User: What is the target?

Model: It is a PTS EIIB type-3 domain-containing protein from Entomoplasmatales, possibly just one domain of it.

User: The target sequence is: MKEIKGLILCSGGYSSSIISNRLNELGEEYNLKFEEGGYGNDNISALGDKYDLILFAPHLSMYFDEYEDVLLEKNVPLIQIESREYVSSNVEILFNRILEVLSL

The starting 90-residue minibinder is: SDEAEFRELGYDAMADLLKVAQGKMSLEDFKEVLDMILDSMPKGALSEEQKEALKNGKTVKELLDLFVKFFGVDEMMREIAERIIKALNN

Where do they meet?

Model: Binder helix 1 lies along target Y14, P58, H59, E82 and S83. Helix 2 meets target R84, and helix 5 covers target M62 and Y63. All structures and binding outcomes here are computed, not measured.

User: Binder K19 forms a salt bridge with target E82, and binder D29 grazes target R84. What does K19->S + D29->E do to the interaction?

Model: It is predicted to loosen it greatly. No reliable pose emerges. Losing the lysine may matter, but either edit could be responsible.

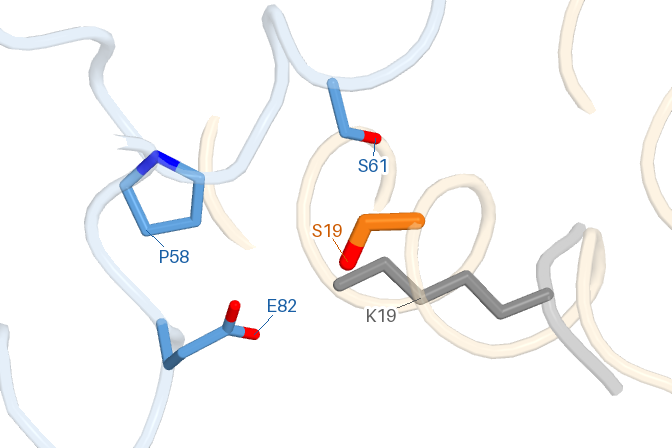
K19->S overlaid on the earlier pose, with the old side chain gray, the new one orange, and target P58, S61 and E82 blue. The close-ups each come from a single predicted structure, whose polar contacts are dashed; the description keeps to bonds found in a majority of the models.

User: Binder E8 rests against target Y14 and H59, while binder E79 contacts target M62 and Y63. After E8->P + E79->Q, is binding more or less avid?

Model: Far less avid, the prediction suggests, with no dependable placement. Proline may disrupt helix 1, though its effect isn't isolated.

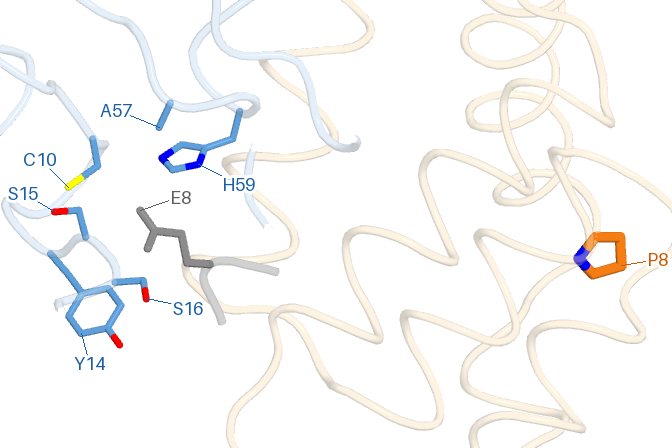
E8->P overlaid on the earlier pose, near target Y14 and H59.

User: Binder E5 brushes target Y14, and binder V33 leans on target R84. Is E5->M + V33->F an improvement?

Model: No, a predicted step backward. The pose is uncertain, so crowding by phenylalanine is only a guess.

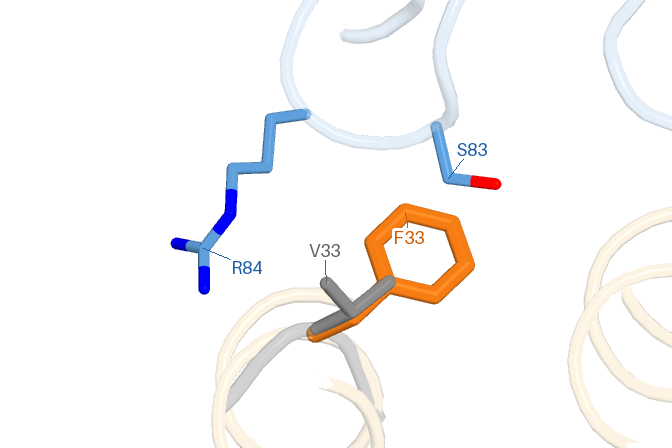
V33->F overlaid on the earlier pose, beside target S83 and R84.

User: Is E8->A, trimming the side chain against target Y14 and H59, a gain or a loss?

Model: A wash, as modelled. Alanine hardly reaches either residue, but binder R7 and Y11 now meet target Y14, perhaps compensating.

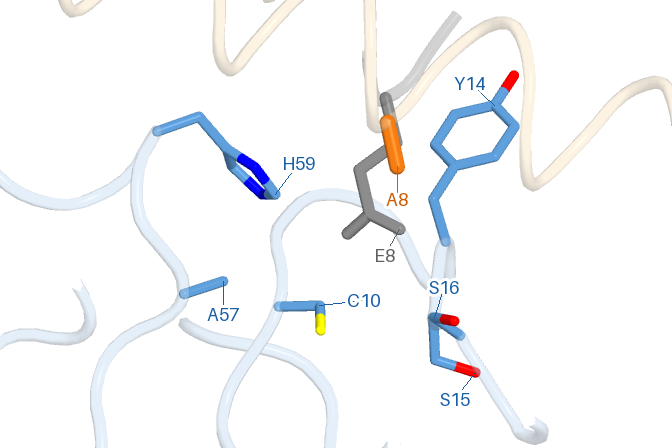
E8->A near target Y14 and H59.

User: Does K19->M alone, removing the bridge to target E82, make the binder less sticky?

Model: Yes, far less sticky in the prediction, with no settled pose. Methionine is similarly long but neutral, suggesting the charge matters in the starting design.

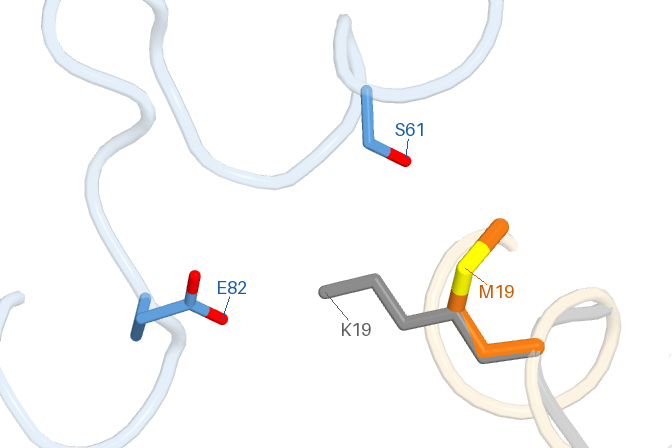
K19->M overlaid on the earlier pose, near target S61 and E82.

User: Binder D16 hydrogen-bonds to target S83, and binder V33 touches target R84. What would you anticipate from D16->T + V33->Q?

Model: A large computed decline, without a trustworthy pose. Disturbing a hydrogen bond and neighboring nonpolar packing together may be too much.

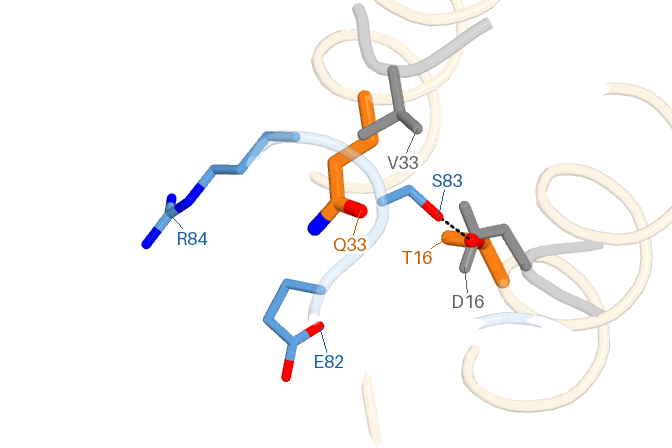
D16->T + V33->Q near target E82, S83 and R84.

User: Binder A4 and A15 sit against target Y14 and H59, respectively. What does A4->E + A15->M do?

Model: It sharply loosens the modelled interaction, leaving the placement unclear. Larger side chains may not fit at one or both spots.

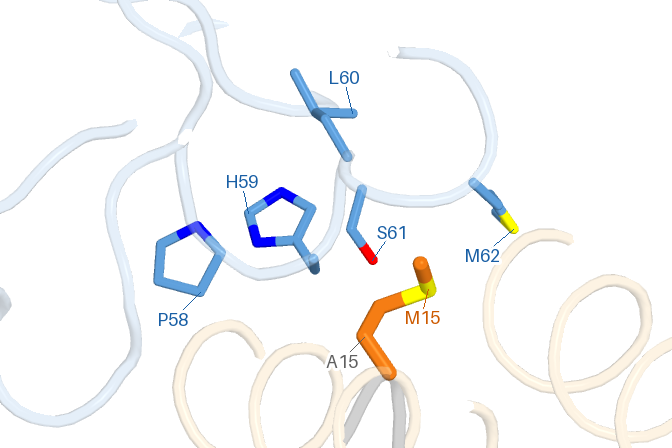
A15->M overlaid on the earlier pose, beside target P58 through M62.

User: Binder V33 meets target R84, while binder D35 has no lasting contact. After V33->I + D35->E, is binding more or less avid?

Model: More avid, by prediction, so this becomes the current lead. Binder I33 stays against target R84, binder E35 still lacks a steady partner, and binder E8 leaves target Y14. Isoleucine may better cover the arginine's hydrocarbon stem, but neither edit is tested alone.

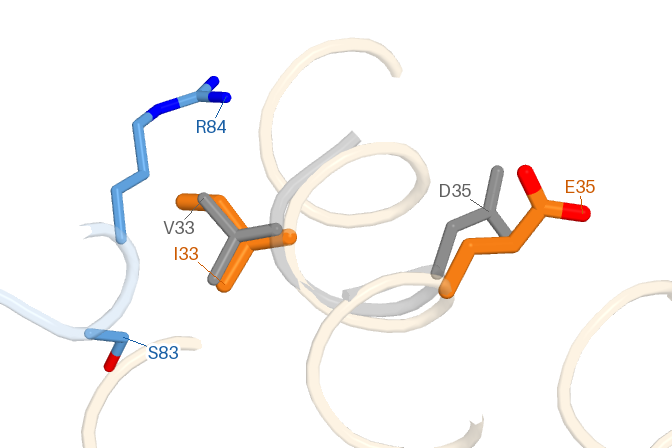
V33->I + D35->E with target S83 and R84.

User: Does A15->K, at the contact with target H59, improve on the current lead?

Model: No, it is a big predicted step backward, with no convincing pose. Lysine, like methionine, is probably too long here.

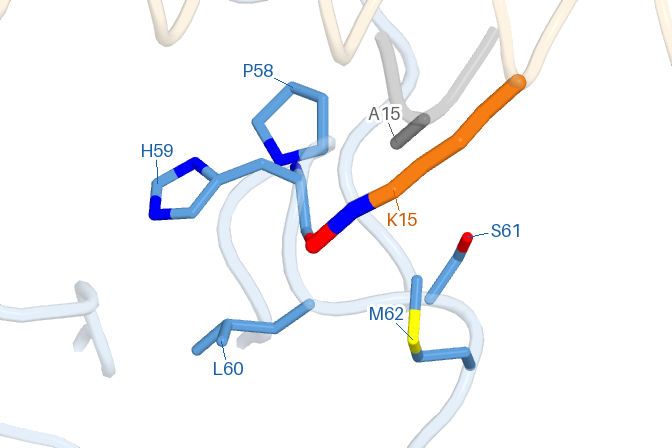
A15->K beside target P58 through M62.

User: Binder I80, in helix 5, presses on target M62. Is I80->V a gain or a loss?

Model: A loss, as computed. Valine keeps the contact but presumably fills the space against methionine less well.

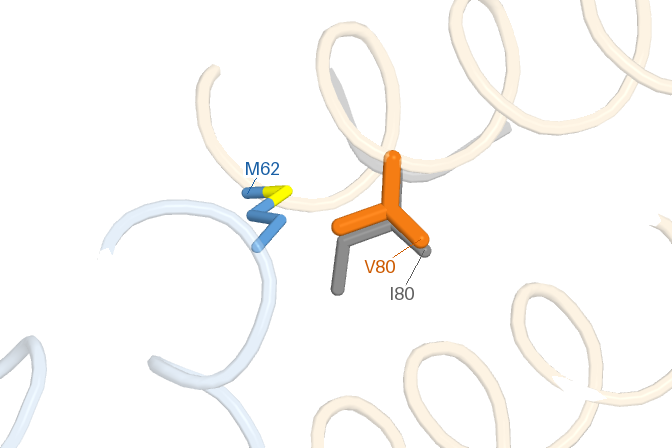
I80->V beside target M62.

User: Binder Y11 lies against target S11 and H59, and binder I33 against target R84. Is Y11->T + I33->D less sticky?

Model: Yes, it is expected to be. Binder T11 keeps only target H59, binder D33 scarcely reaches target R84, and binder E32 loses its bridge to that arginine. These losses apparently outweigh new links from binder E8 to target S15 and binder K24 to target D65.

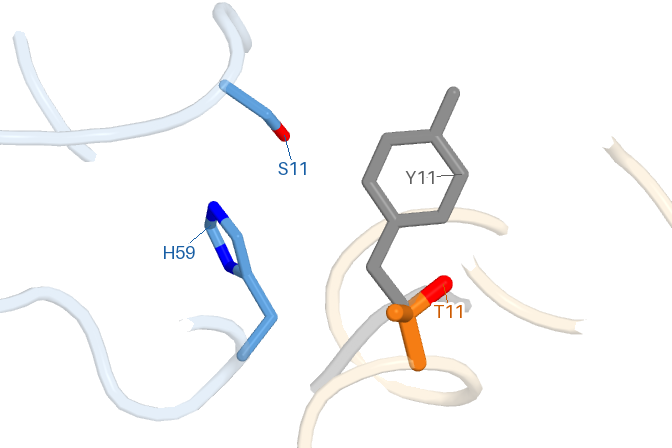
Y11->T near target S11 and H59.

User: Binder E8 now touches target C10 and H59, and binder D29 skims target R84. What would you anticipate from E8->Q + D29->L?

Model: A steep predicted decline. There is no reliable pose, so contacts can't explain it. Alanine was tolerated at position 8 earlier, making lost charge there a doubtful explanation.

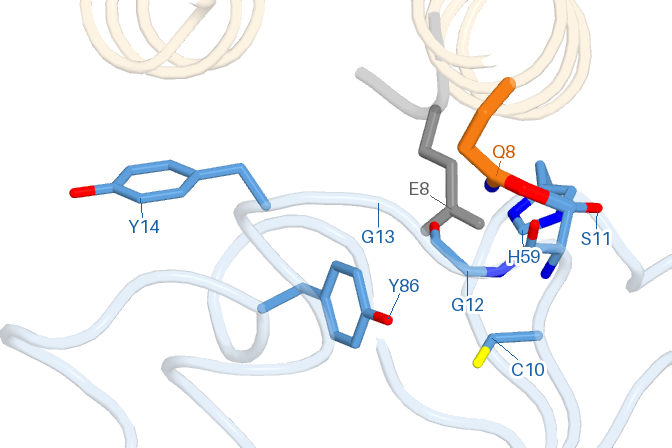
E8->Q near target C10, H59 and Y86.

User: Binder D12 touches target P58 and hydrogen-bonds to the backbone and side chain of target H59. What does D12->I do?

Model: It greatly tightens the predicted interaction, and this variant becomes the current lead. Isoleucine nestles against target P58, H59 and Y86, while binder E8 gains packing and a hydrogen bond with target Y86. This ring-lined patch probably prefers a nonpolar group to a carboxylate, which is costly to bury.

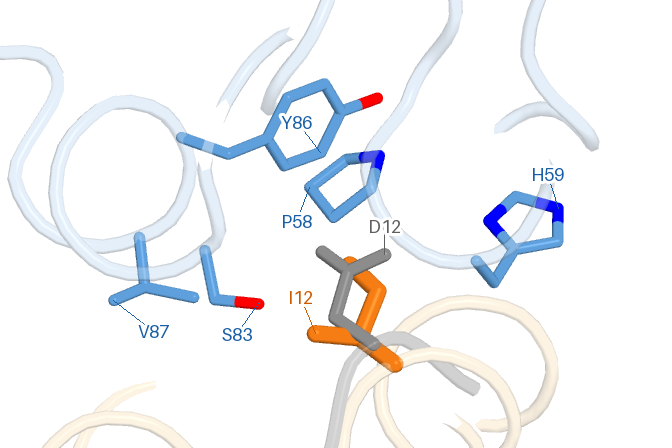
D12->I near target P58, H59 and Y86.

User: Binder E79 lies against target M62 and Y63, hydrogen-bonding to the latter. After E79->K, is binding more or less avid?

Model: Apparently neither; computed binding holds and the current lead stays. Lysine only grazes both residues. Binder K19 and M36 lose target E82 and V87, respectively, perhaps offset by a new hydrogen bond from binder D2 to target Y14.

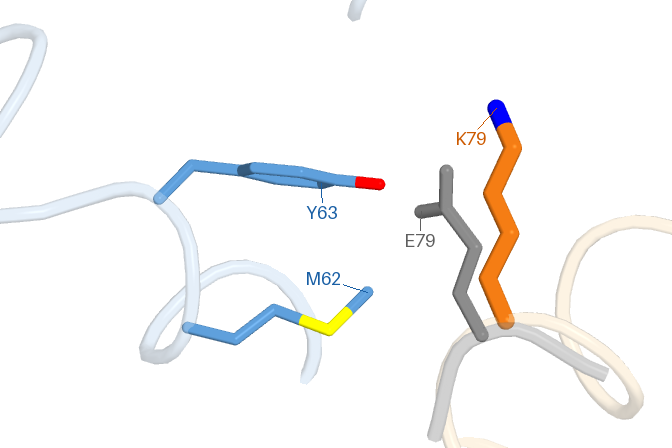
E79->K beside target M62 and Y63.

User: Binder A15 touches target H59, and binder S40 just reaches target V87. Is A15->S + S40->A an improvement?

Model: Yes, a predicted improvement, and both edits join the current lead. Their own contacts look unchanged, leaving the cause unclear. Binder D2 gains hydrogen bonds to target Y14, while binder K19 and M36 lose target E82 and V87, so that salt bridge seems dispensable here.

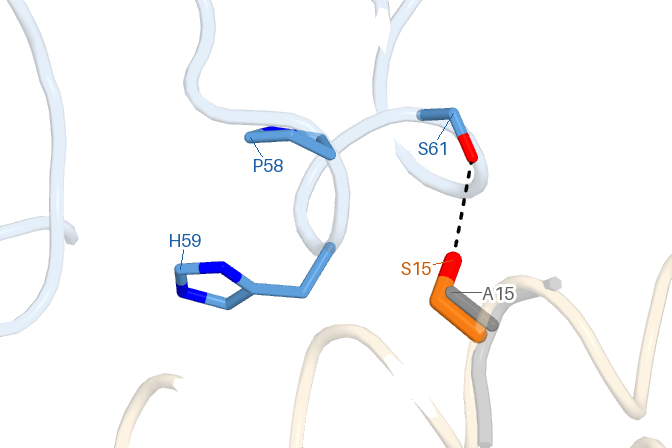
A15->S near target P58, H59 and S61.

User: Binder K19 now only brushes target S61 and E82, while binder E79 still holds target M62 and Y63. Is K19->I + E79->Y a gain or a loss?

Model: A heavy loss, as modelled. Binder I19 has no steady partner, binder Y79 keeps only target M62, and binder I80 loses that methionine. Tyrosine may displace I80, though removing the lysine could also contribute.

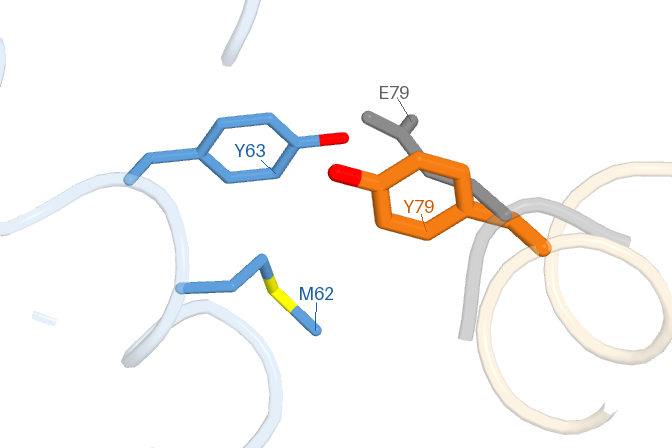
E79->Y beside target M62 and Y63.

User: Binder R78, in helix 5, makes no persistent target contact. Does R78->E make the binder less sticky?

Model: No, it is predicted to be about equally sticky, and the edit isn't kept. Glutamate finds no partner either, which likely explains why reversing the charge matters little.

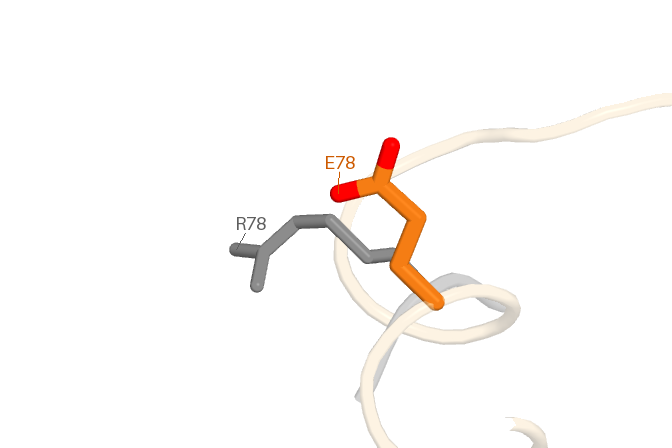
R78->E, with no target residue close enough to draw.

User: Binder D2 hydrogen-bonds to target Y14, and binder I33 rests on target R84. What would you anticipate from D2->R + I33->N?

Model: A decline in predicted binding. Binder R2 disengages, and binder E5 loses its hydrogen bonds to target Y14 and S15. Binder N33 hydrogen-bonds to target S83 and R84, and binder I12, K19 and M36 gain target S83, E82 and S88, respectively. Those gains seemingly can't replace the grip at the start of helix 1 or the isoleucine's packing.

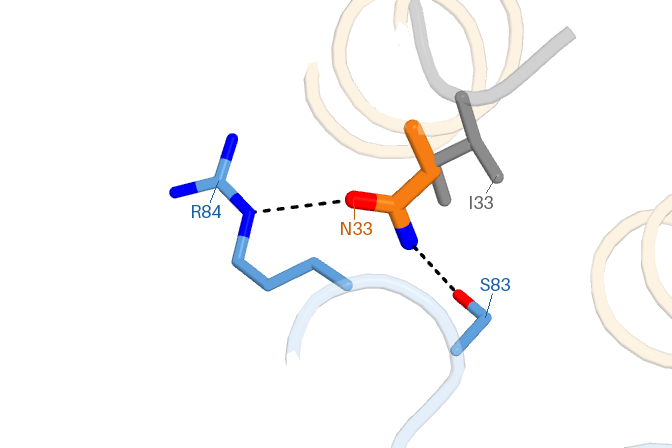
I33->N near target S83 and R84.

User: Which design is best overall?

Model: The one carrying D12->I + A15->S + V33->I + D35->E + S40->A, which has a confidently modelled interface and is predicted to bind far better than the start: SDEAEFRELGYIAMSDLLKVAQGKMSLEDFKEILEMILDAMPKGALSEEQKEALKNGKTVKELLDLFVKFFGVDEMMREIAERIIKALNN

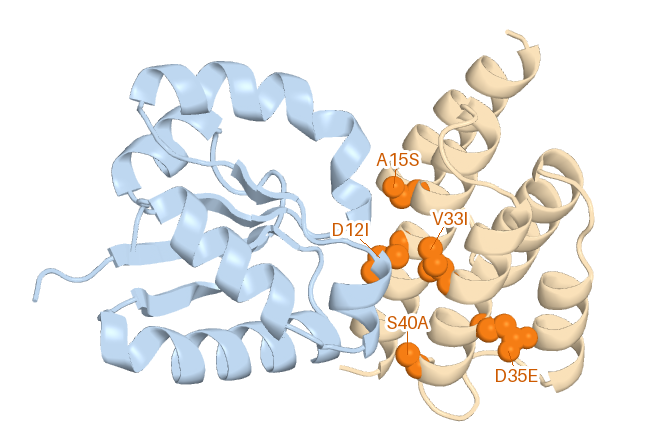
The final complex, with the target pale blue, the binder pale orange, and side chains that differ from the start as orange spheres.

User: What does this target want from a binder?

Model: The predictions most clearly favor nonpolar packing: isoleucine at binder position 12 against target P58 and Y86, and isoleucine over valine at 80 against target M62. They also favor a small residue at binder 15 beside target H59 and, from paired edits only, an aliphatic one at 33 against target R84.

Around these, binder D2, E5, E8 and D16 supply hydrogen bonds to target Y14, S15, Y86 and S83, respectively. Binder Y11 and M76 cover target H59, binder E32 and M36 hold target R84 by charge and packing, and binder E79 and R83 meet target M62.

The predictions disfavor long side chains at binder 15 and replacing binder K19, even though its salt bridge comes and goes. Less certainly, they argue against proline within helix 1 and polar or aromatic residues at binder 33.